The target was the PEP-CTERM protein-sorting domain-containing protein from Puniceicoccales.

Target sequence: MDATKNSIDRLIQSERSGADLPQGWISTTTIAGAAIAVVPCLDASIAYSGPTNIVLDANSVTSQKNYSLNFDGDGFTDAELRQVEFGGGVSQFALAFIPNTTTRNNRVMVETAINWVQQLSSGALIGPAGNFDFGSNYLRVSFNGTLGYGNFTGRGFAGFQFEATGGTTHYAWADLEVAADGSSITVHGWAYETTANTAIQAGAVPEPAHAAGALGLLAMGAAGLRRFRGSRNR

Starting binder sequence: SKKKIKKVRKEFLDALDDYNVPEESRKELKNIYKHAYEWYEELKDKEDKENVEETFLGIAKLLIKLIKALFAALKKPSQ

Modelled complex:
Amino acid sequence: MDATKNSIDRLIQSERSGADLPQGWISTTTIAGAAIAVVPCLDASIAYSGPTNIVLDANSVTSQKNYSLNFDGDGFTDAELRQVEFGGGVSQFALAFIPNTTTRNNRVMVETAINWVQQLSSGALIGPAGNFDFGSNYLRVSFNGTLGYGNFTGRGFAGFQFEATGGTTHYAWADLEVAADGSSITVHGWAYETTANTAIQAGAVPEPAHAAGALGLLAMGAAGLRRFRGSRNR
Amino acid sequence: SKKKIKKVRKEFLDALDDYNVPEESRKELKNIYKHAYEWYEELKDKEDKENVEETFLGIAKLLIKLIKALFAALKKPSQ
């Protein structure tokens, strides 16, 4: 009994008769059989890193641990997260450094009085109306064992403005977890809005329509997705 | 640069005086500044010098801002 072949034929005819699949990153294709065509996410407005677990903890008498955020992958650092400790570890600093020695207008979203990085909740707008600064901006600090200062402790989002290659301005978030004494930063992921001058909501990820239209993604396997989104990039 | 570091050191010491920072807090803040400077000196030749210098200057400027915020009530009135 060849019921499996009949089911496949009916599925193929359904796809051909106009079962609507998004044109984003996955396309309806079965040219080579069960493979669903993956249309690149050229129409997706948000580029997302995927979940990460990057831990910054200097964990020494005189040291720092840094992580360079390169939102658009163009080989230019858009922001740098730093964990700095000294005095035998009793002074702890968690900060975002925004370079101004380049021609790029990169910034981090901050409070107005001291260079405190704003801890944003999911859905908060990161866009042209935000309050931004460059240079060193602090998430959390503690001095000589004294419990810390700064507004960013626990899990939340930092907002960024960066300039892409070609001079366009974009907005981004990083999902961060910051120890109460500033002794660590954990980066859980990041994303940016690919449309210039357009705000992004903190925590927003690409539309799941391409994922929903990718029922054939199960047939392609997770290995293919890892190859395109893999750890090759830093 | 050495010029930027000299400037921020003066600003830090002036803030301690202008805000009448109590002796115990003054000692603590000077010790933090000293350890931050020693951190800079140790790392400036081992890592990206511009990166390490910027980090130190940022810490010193933060200490100045914190002095102003924490000891505002002790600031001497301008004569």

Every structure and binding outcome here was computed, and none was measured.

## Trial 1: positions 55 and 69

Replacing Thr55 with Tyr and Ala69 with Met sharply decreased predicted affinity relative to the starting design. In the binder's third helix, Thr55 had hydrogen-bonded to target Arg82 and rested against target Val84, while Ala69 grazed target Ile114. The variant could not be placed reliably. Tyrosine may have been too bulky, but neither replacement was tested alone.

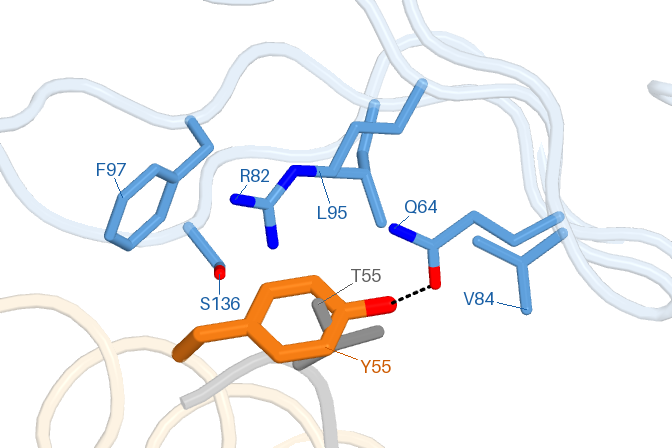
Thr55 to Tyr near target Arg82 and Val84, with the old side chain gray, the new one orange and target residues blue. These views use one predicted model apiece and draw its polar contacts as dashes; only those that persist from model to model count as bonds in the text.

## Trial 2: positions 47 and 54

Glu47 to Gln with Glu54 to Arg was predicted to impair binding severely. Glu47, in a loop, had hydrogen-bonded to target Gln64, and Glu54 had formed a salt bridge with target Arg82. No dependable complex emerged. Putting one arginine opposite another plausibly turned attraction into repulsion, though Gln47 may also have contributed.

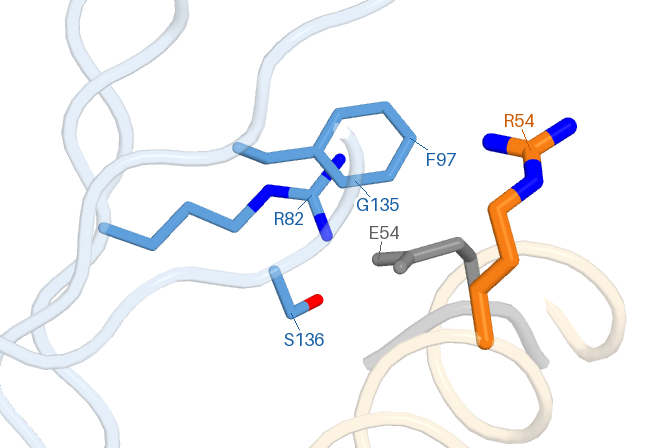
Glu54 to Arg near target Arg82 and Phe97.

## Trial 3: positions 28 and 35

With Glu28 to Ala and His35 to Ile, predicted affinity decreased. Both sat in the second helix, where Glu28 had only brushed the target and His35 had lain against target Phe86 and Gly87. The variant's placement was uncertain, leaving the cause unclear.

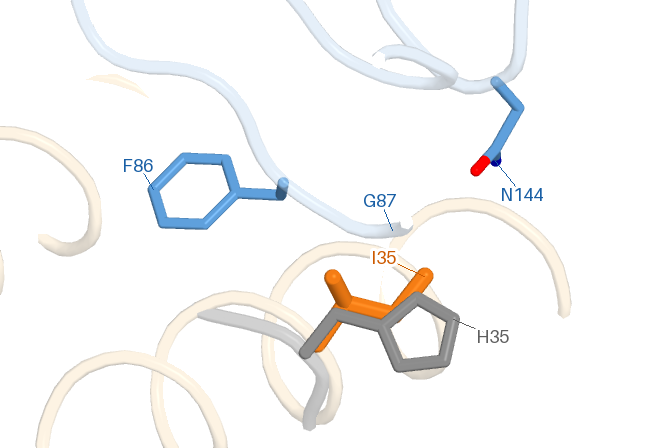
His35 to Ile near target Phe86 and Gly87.

## Trial 4: positions 51 and 69

Asn51 to Phe and Ala69 to Met together were predicted to impair binding. Asn51, in the third helix, had hydrogen-bonded to target Gln64, Glu80 and Arg82. Phenylalanine's ring cannot make those bonds, which suggested a cause, but the modelled complex was unreliable and Met69 could have shared the blame.

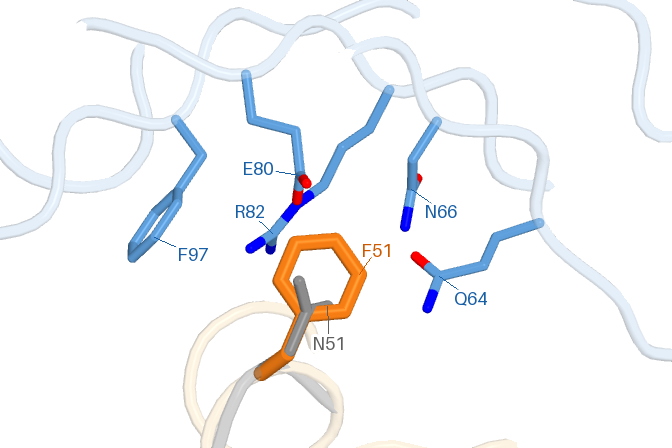
Asn51 to Phe, laid onto the earlier design's pose, near target Gln64, Glu80 and Arg82.

## Trial 5: positions 42 and 59

Predicted affinity fell steeply after Glu42 to Gln and Ile59 to Arg. Glu42 had hydrogen-bonded to target Thr62, and Ile59 had nestled against target Phe86 and Phe93. No convincing binding arrangement was found. Burying a long, charged side chain in that hydrophobic patch seemed the likelier problem, although the pairing left this unproven.

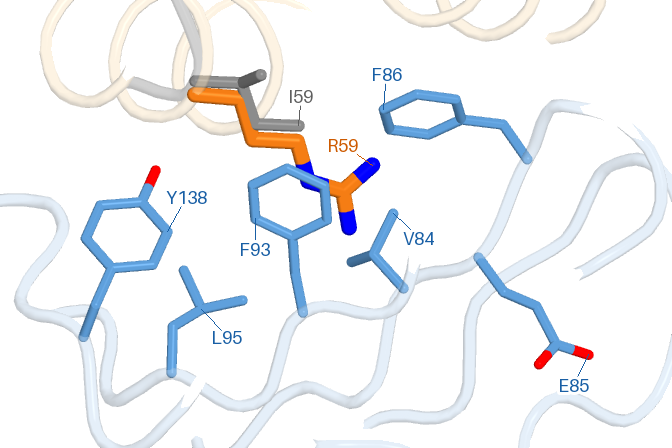
Ile59 to Arg, laid onto the earlier design's pose, near target Phe86 and Phe93.

## Trial 6: positions 51 and 69

Asn51 to Ser with Ala69 to His increased predicted affinity. Serine kept the hydrogen bond to target Gln64 and traded those to Glu80 and Arg82 for one to Asn66. Histidine settled against target Ile114, which alanine had hardly reached. Either might have helped, despite some lost packing elsewhere, such as binder Leu70 against target Tyr149. Both were carried forward in the new running best.

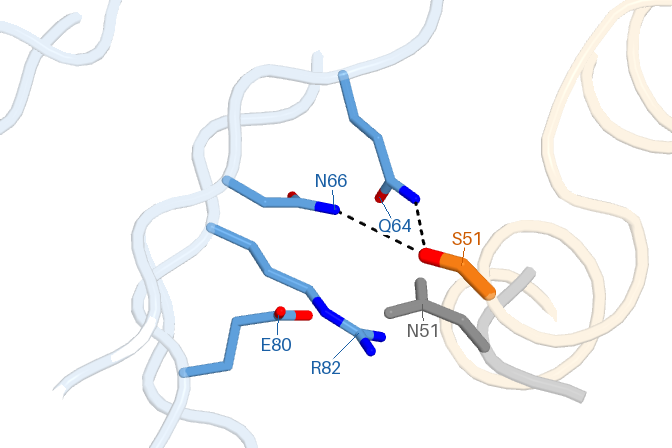
Asn51 to Ser near target Gln64, Asn66, Glu80 and Arg82.

## Trial 7: positions 31 and 66

Asn31 to Gln plus Leu66 to Gln was predicted to impair binding relative to the running best. Gln31 gained contact with target Phe143. Leu66 had touched target Ile114, Trp116 and Phe143, whereas Gln66 hydrogen-bonded to Trp116 and met Tyr138 and Tyr149. The binder shifted, losing its backbone hydrogen bonds from Gly58 and Ile59 to target Tyr138. The new contacts apparently could not compensate.

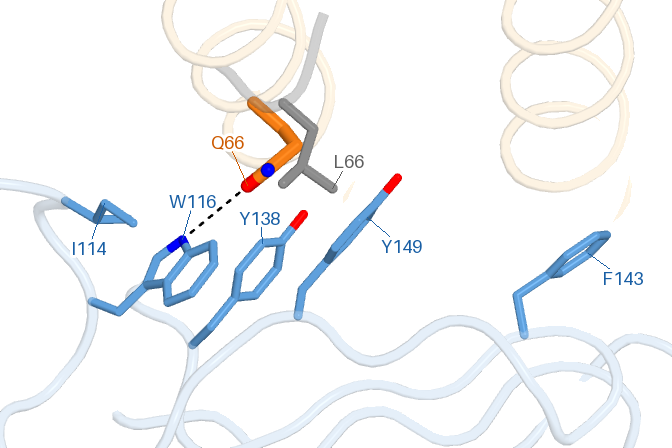
Leu66 to Gln near target Ile114, Trp116 and Phe143.

## Trial 8: positions 47 and 51

The replacements Glu47 to Gln and Ser51 to Gly decreased predicted affinity. Position 47 only skimmed the target before and after. Glycine, however, gave up serine's hydrogen bonds to target Gln64 and Asn66, and binder Trp39 also lost touch with Gln64. The missing hydroxyl was the likelier cause, and glycine may also have loosened the helix.

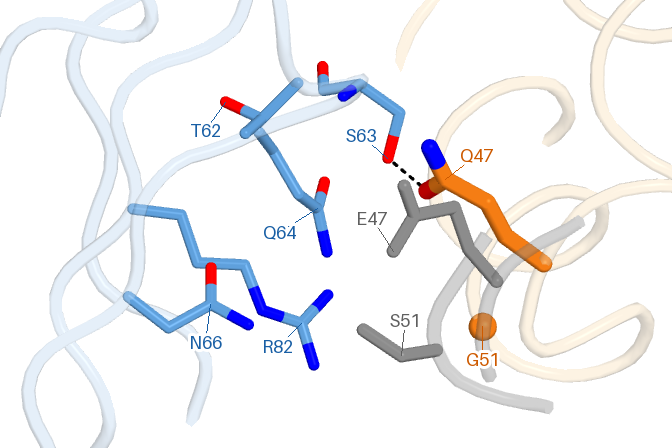
Ser51 to Gly and Glu47 to Gln near target Ser63, Gln64 and Asn66.

## Trial 9: position 62

Leu62 to Asp, on its own, was predicted to impair binding greatly. From the third helix, leucine had leaned on target Trp116 and Tyr138, and with aspartate no trustworthy complex remained. A short, charged side chain probably covered those rings poorly and was costly to strip of water.

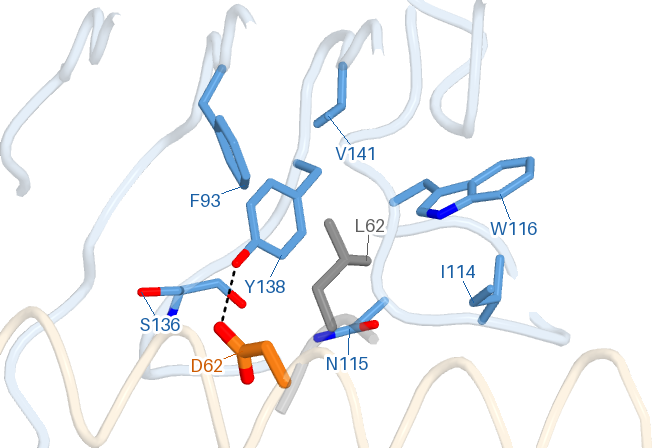
Leu62 to Asp near target Trp116 and Tyr138.

## Trial 10: positions 36 and 51

Ala36 to Glu with Ser51 to Ala brought a large decrease in predicted affinity. Ala36 had sat against target Phe86, and Ser51 had bonded to target Gln64 and Asn66. The variant's docking was uncertain. Crowding the ring with a charge, removing the hydroxyl, or both could have been responsible.

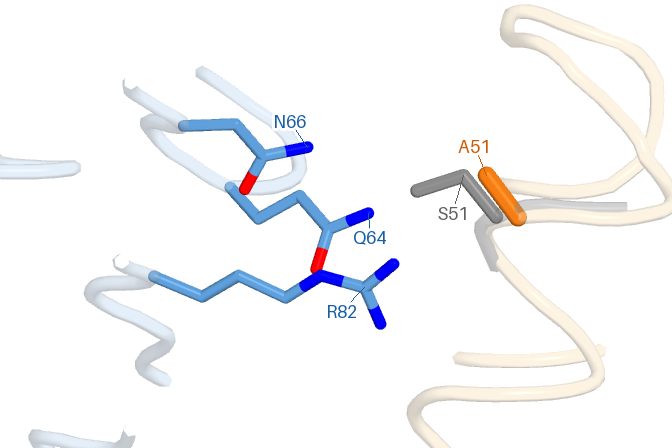
Ser51 to Ala, laid onto the earlier design's pose, near target Gln64 and Asn66.

## Trial 11: position 39

Trp39 to Phe, on its own, was predicted to improve binding greatly. Phenylalanine kept tryptophan's contacts from the second helix to target Gln64, Val84 and Phe86, and added Thr62. Binder Ser51 also gained a hydrogen bond to target Arg82. The smaller ring may have let the helices seat more snugly. This variant became the running best.

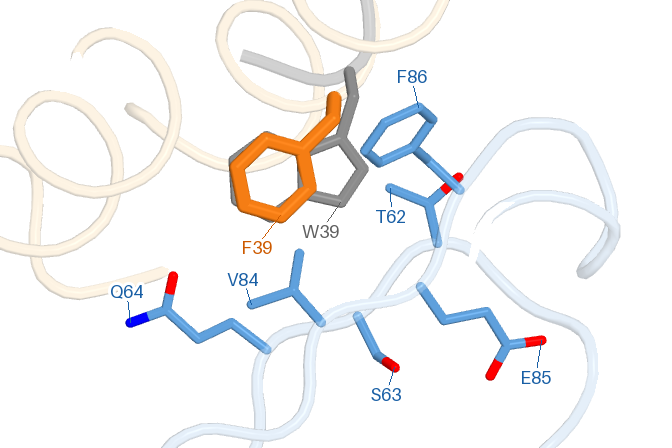
Trp39 to Phe near target Thr62, Gln64, Val84 and Phe86.

## Trial 12: position 58

Changing Gly58 to Arg sharply decreased predicted affinity. The glycine backbone had hydrogen-bonded to target Tyr138, and the variant could not be positioned with any certainty. The helix probably passed too close to the target here to admit a large side chain, and nearby target Arg82 may have repelled the charge.

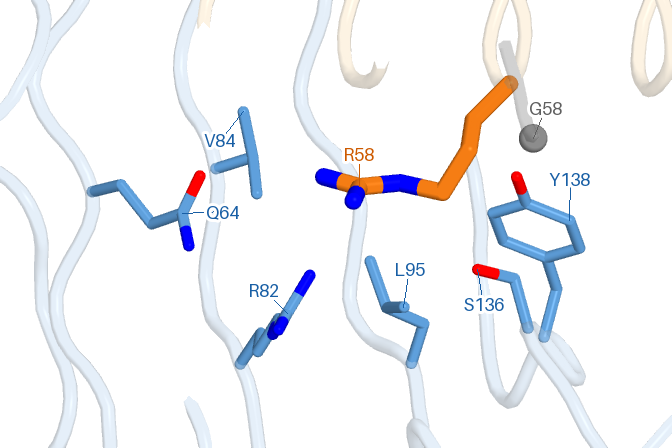
Gly58 to Arg near target Arg82, Val84 and Tyr138.

## Trial 13: position 62

Leu62 to Thr was predicted to impair binding severely. In the running best, leucine touched target Phe93, Trp116, Tyr138 and Val141. Threonine hydrogen-bonded to Tyr138 but no longer reached Trp116 or Val141, and the bonds from binder Ser51 to target Arg82 and from the Ile59 backbone to Tyr138 disappeared. As with aspartate, a shorter polar group seemed unable to fill this hydrophobic site.

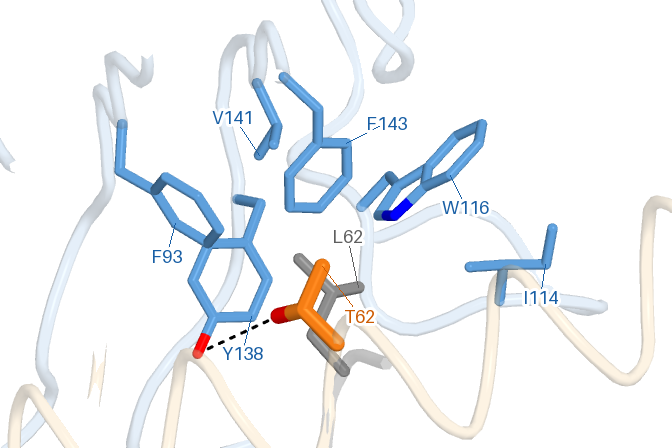
Leu62 to Thr near target Phe93, Trp116, Tyr138 and Val141.

## Trial 14: position 35

His35 to Asp left predicted affinity essentially unchanged. Aspartate lay against target Phe86 and Gly87 just as histidine had, suggesting that this contact did not depend on the histidine ring. The replacement was not kept.

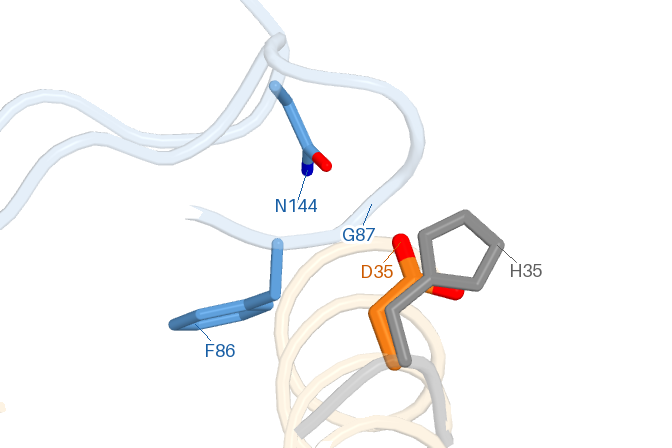
His35 to Asp near target Phe86 and Gly87.

## Trial 15: position 63

With Leu63 to Asn, predicted affinity dropped steeply. Leucine had rested on target Phe143, but asparagine made no lasting target contact, and neighbouring binder Leu62 lost target Phe93. A new hydrogen bond from binder Ser51 to target Asn66 apparently could not offset the weakened hydrophobic surface.

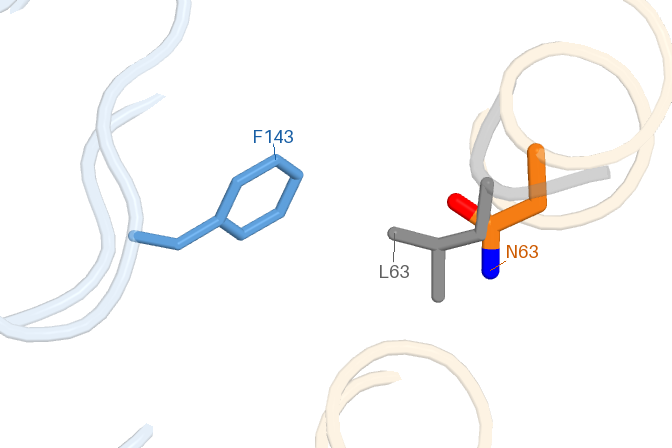
Leu63 to Asn near target Phe143.

## Trial 16: positions 33 and 35

Tyr33 to Phe with His35 to Gly was predicted to improve binding. Position 33 had no stable target contact with either residue. Gly35 only grazed target Phe86, and binder Ile59 lost its contact with that ring. The contacts did not explain the gain, and neither replacement could be credited alone. Both were kept.

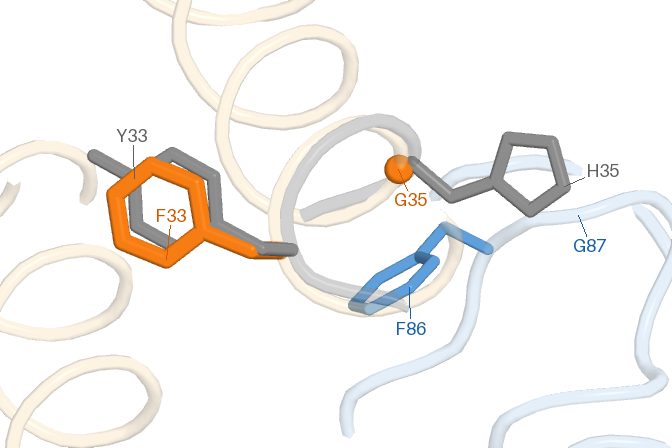
His35 to Gly and Tyr33 to Phe, with target Phe86 and Gly87.

## The final design and the target's preferences

The trial 16 variant was the overall best, carrying Phe33, Gly35, Phe39, Ser51 and His69. Its interface was confidently modelled, and its predicted affinity was far above the starting design's.

Final sequence: SKKKIKKVRKEFLDALDDYNVPEESRKELKNIFKGAYEFYEELKDKEDKESVEETFLGIAKLLIKLIKHLFAALKKPSQ

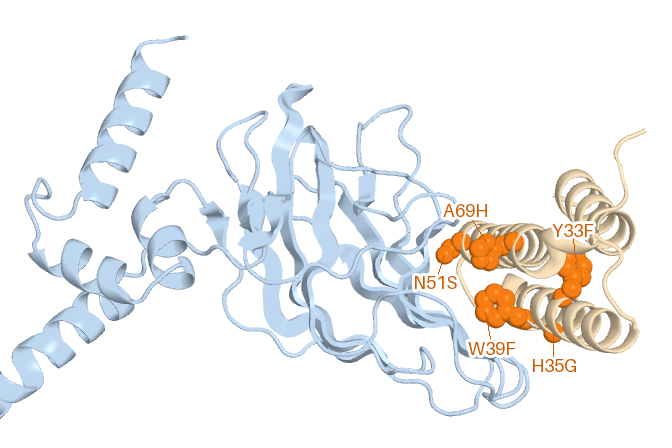
The final complex, with the target pale blue, the binder pale orange and side chains that differ from the start as orange spheres.

The predictions favored a hydrophobic face across the binder's second and third helices. The clearest preferences were Phe over Trp at 39, against target Val84 and Phe86, and Leu at 62 and 63, against target Trp116, Tyr138 and Phe143. Gly58 suited the close approach to Tyr138.

Paired replacements gave weaker support for hydrophobic Ile59 and Leu66, small Ala36, and His69 beside target Ile114. Around target Gln64 and Arg82, they favored small hydrogen-bonding residues at 51 and 55 and an acid at 54. Position 35 did not need its histidine.

The predictions argued against polar or charged groups on the aromatic patch, bulk where the helices lay close to the target, and positive charge facing target Arg82.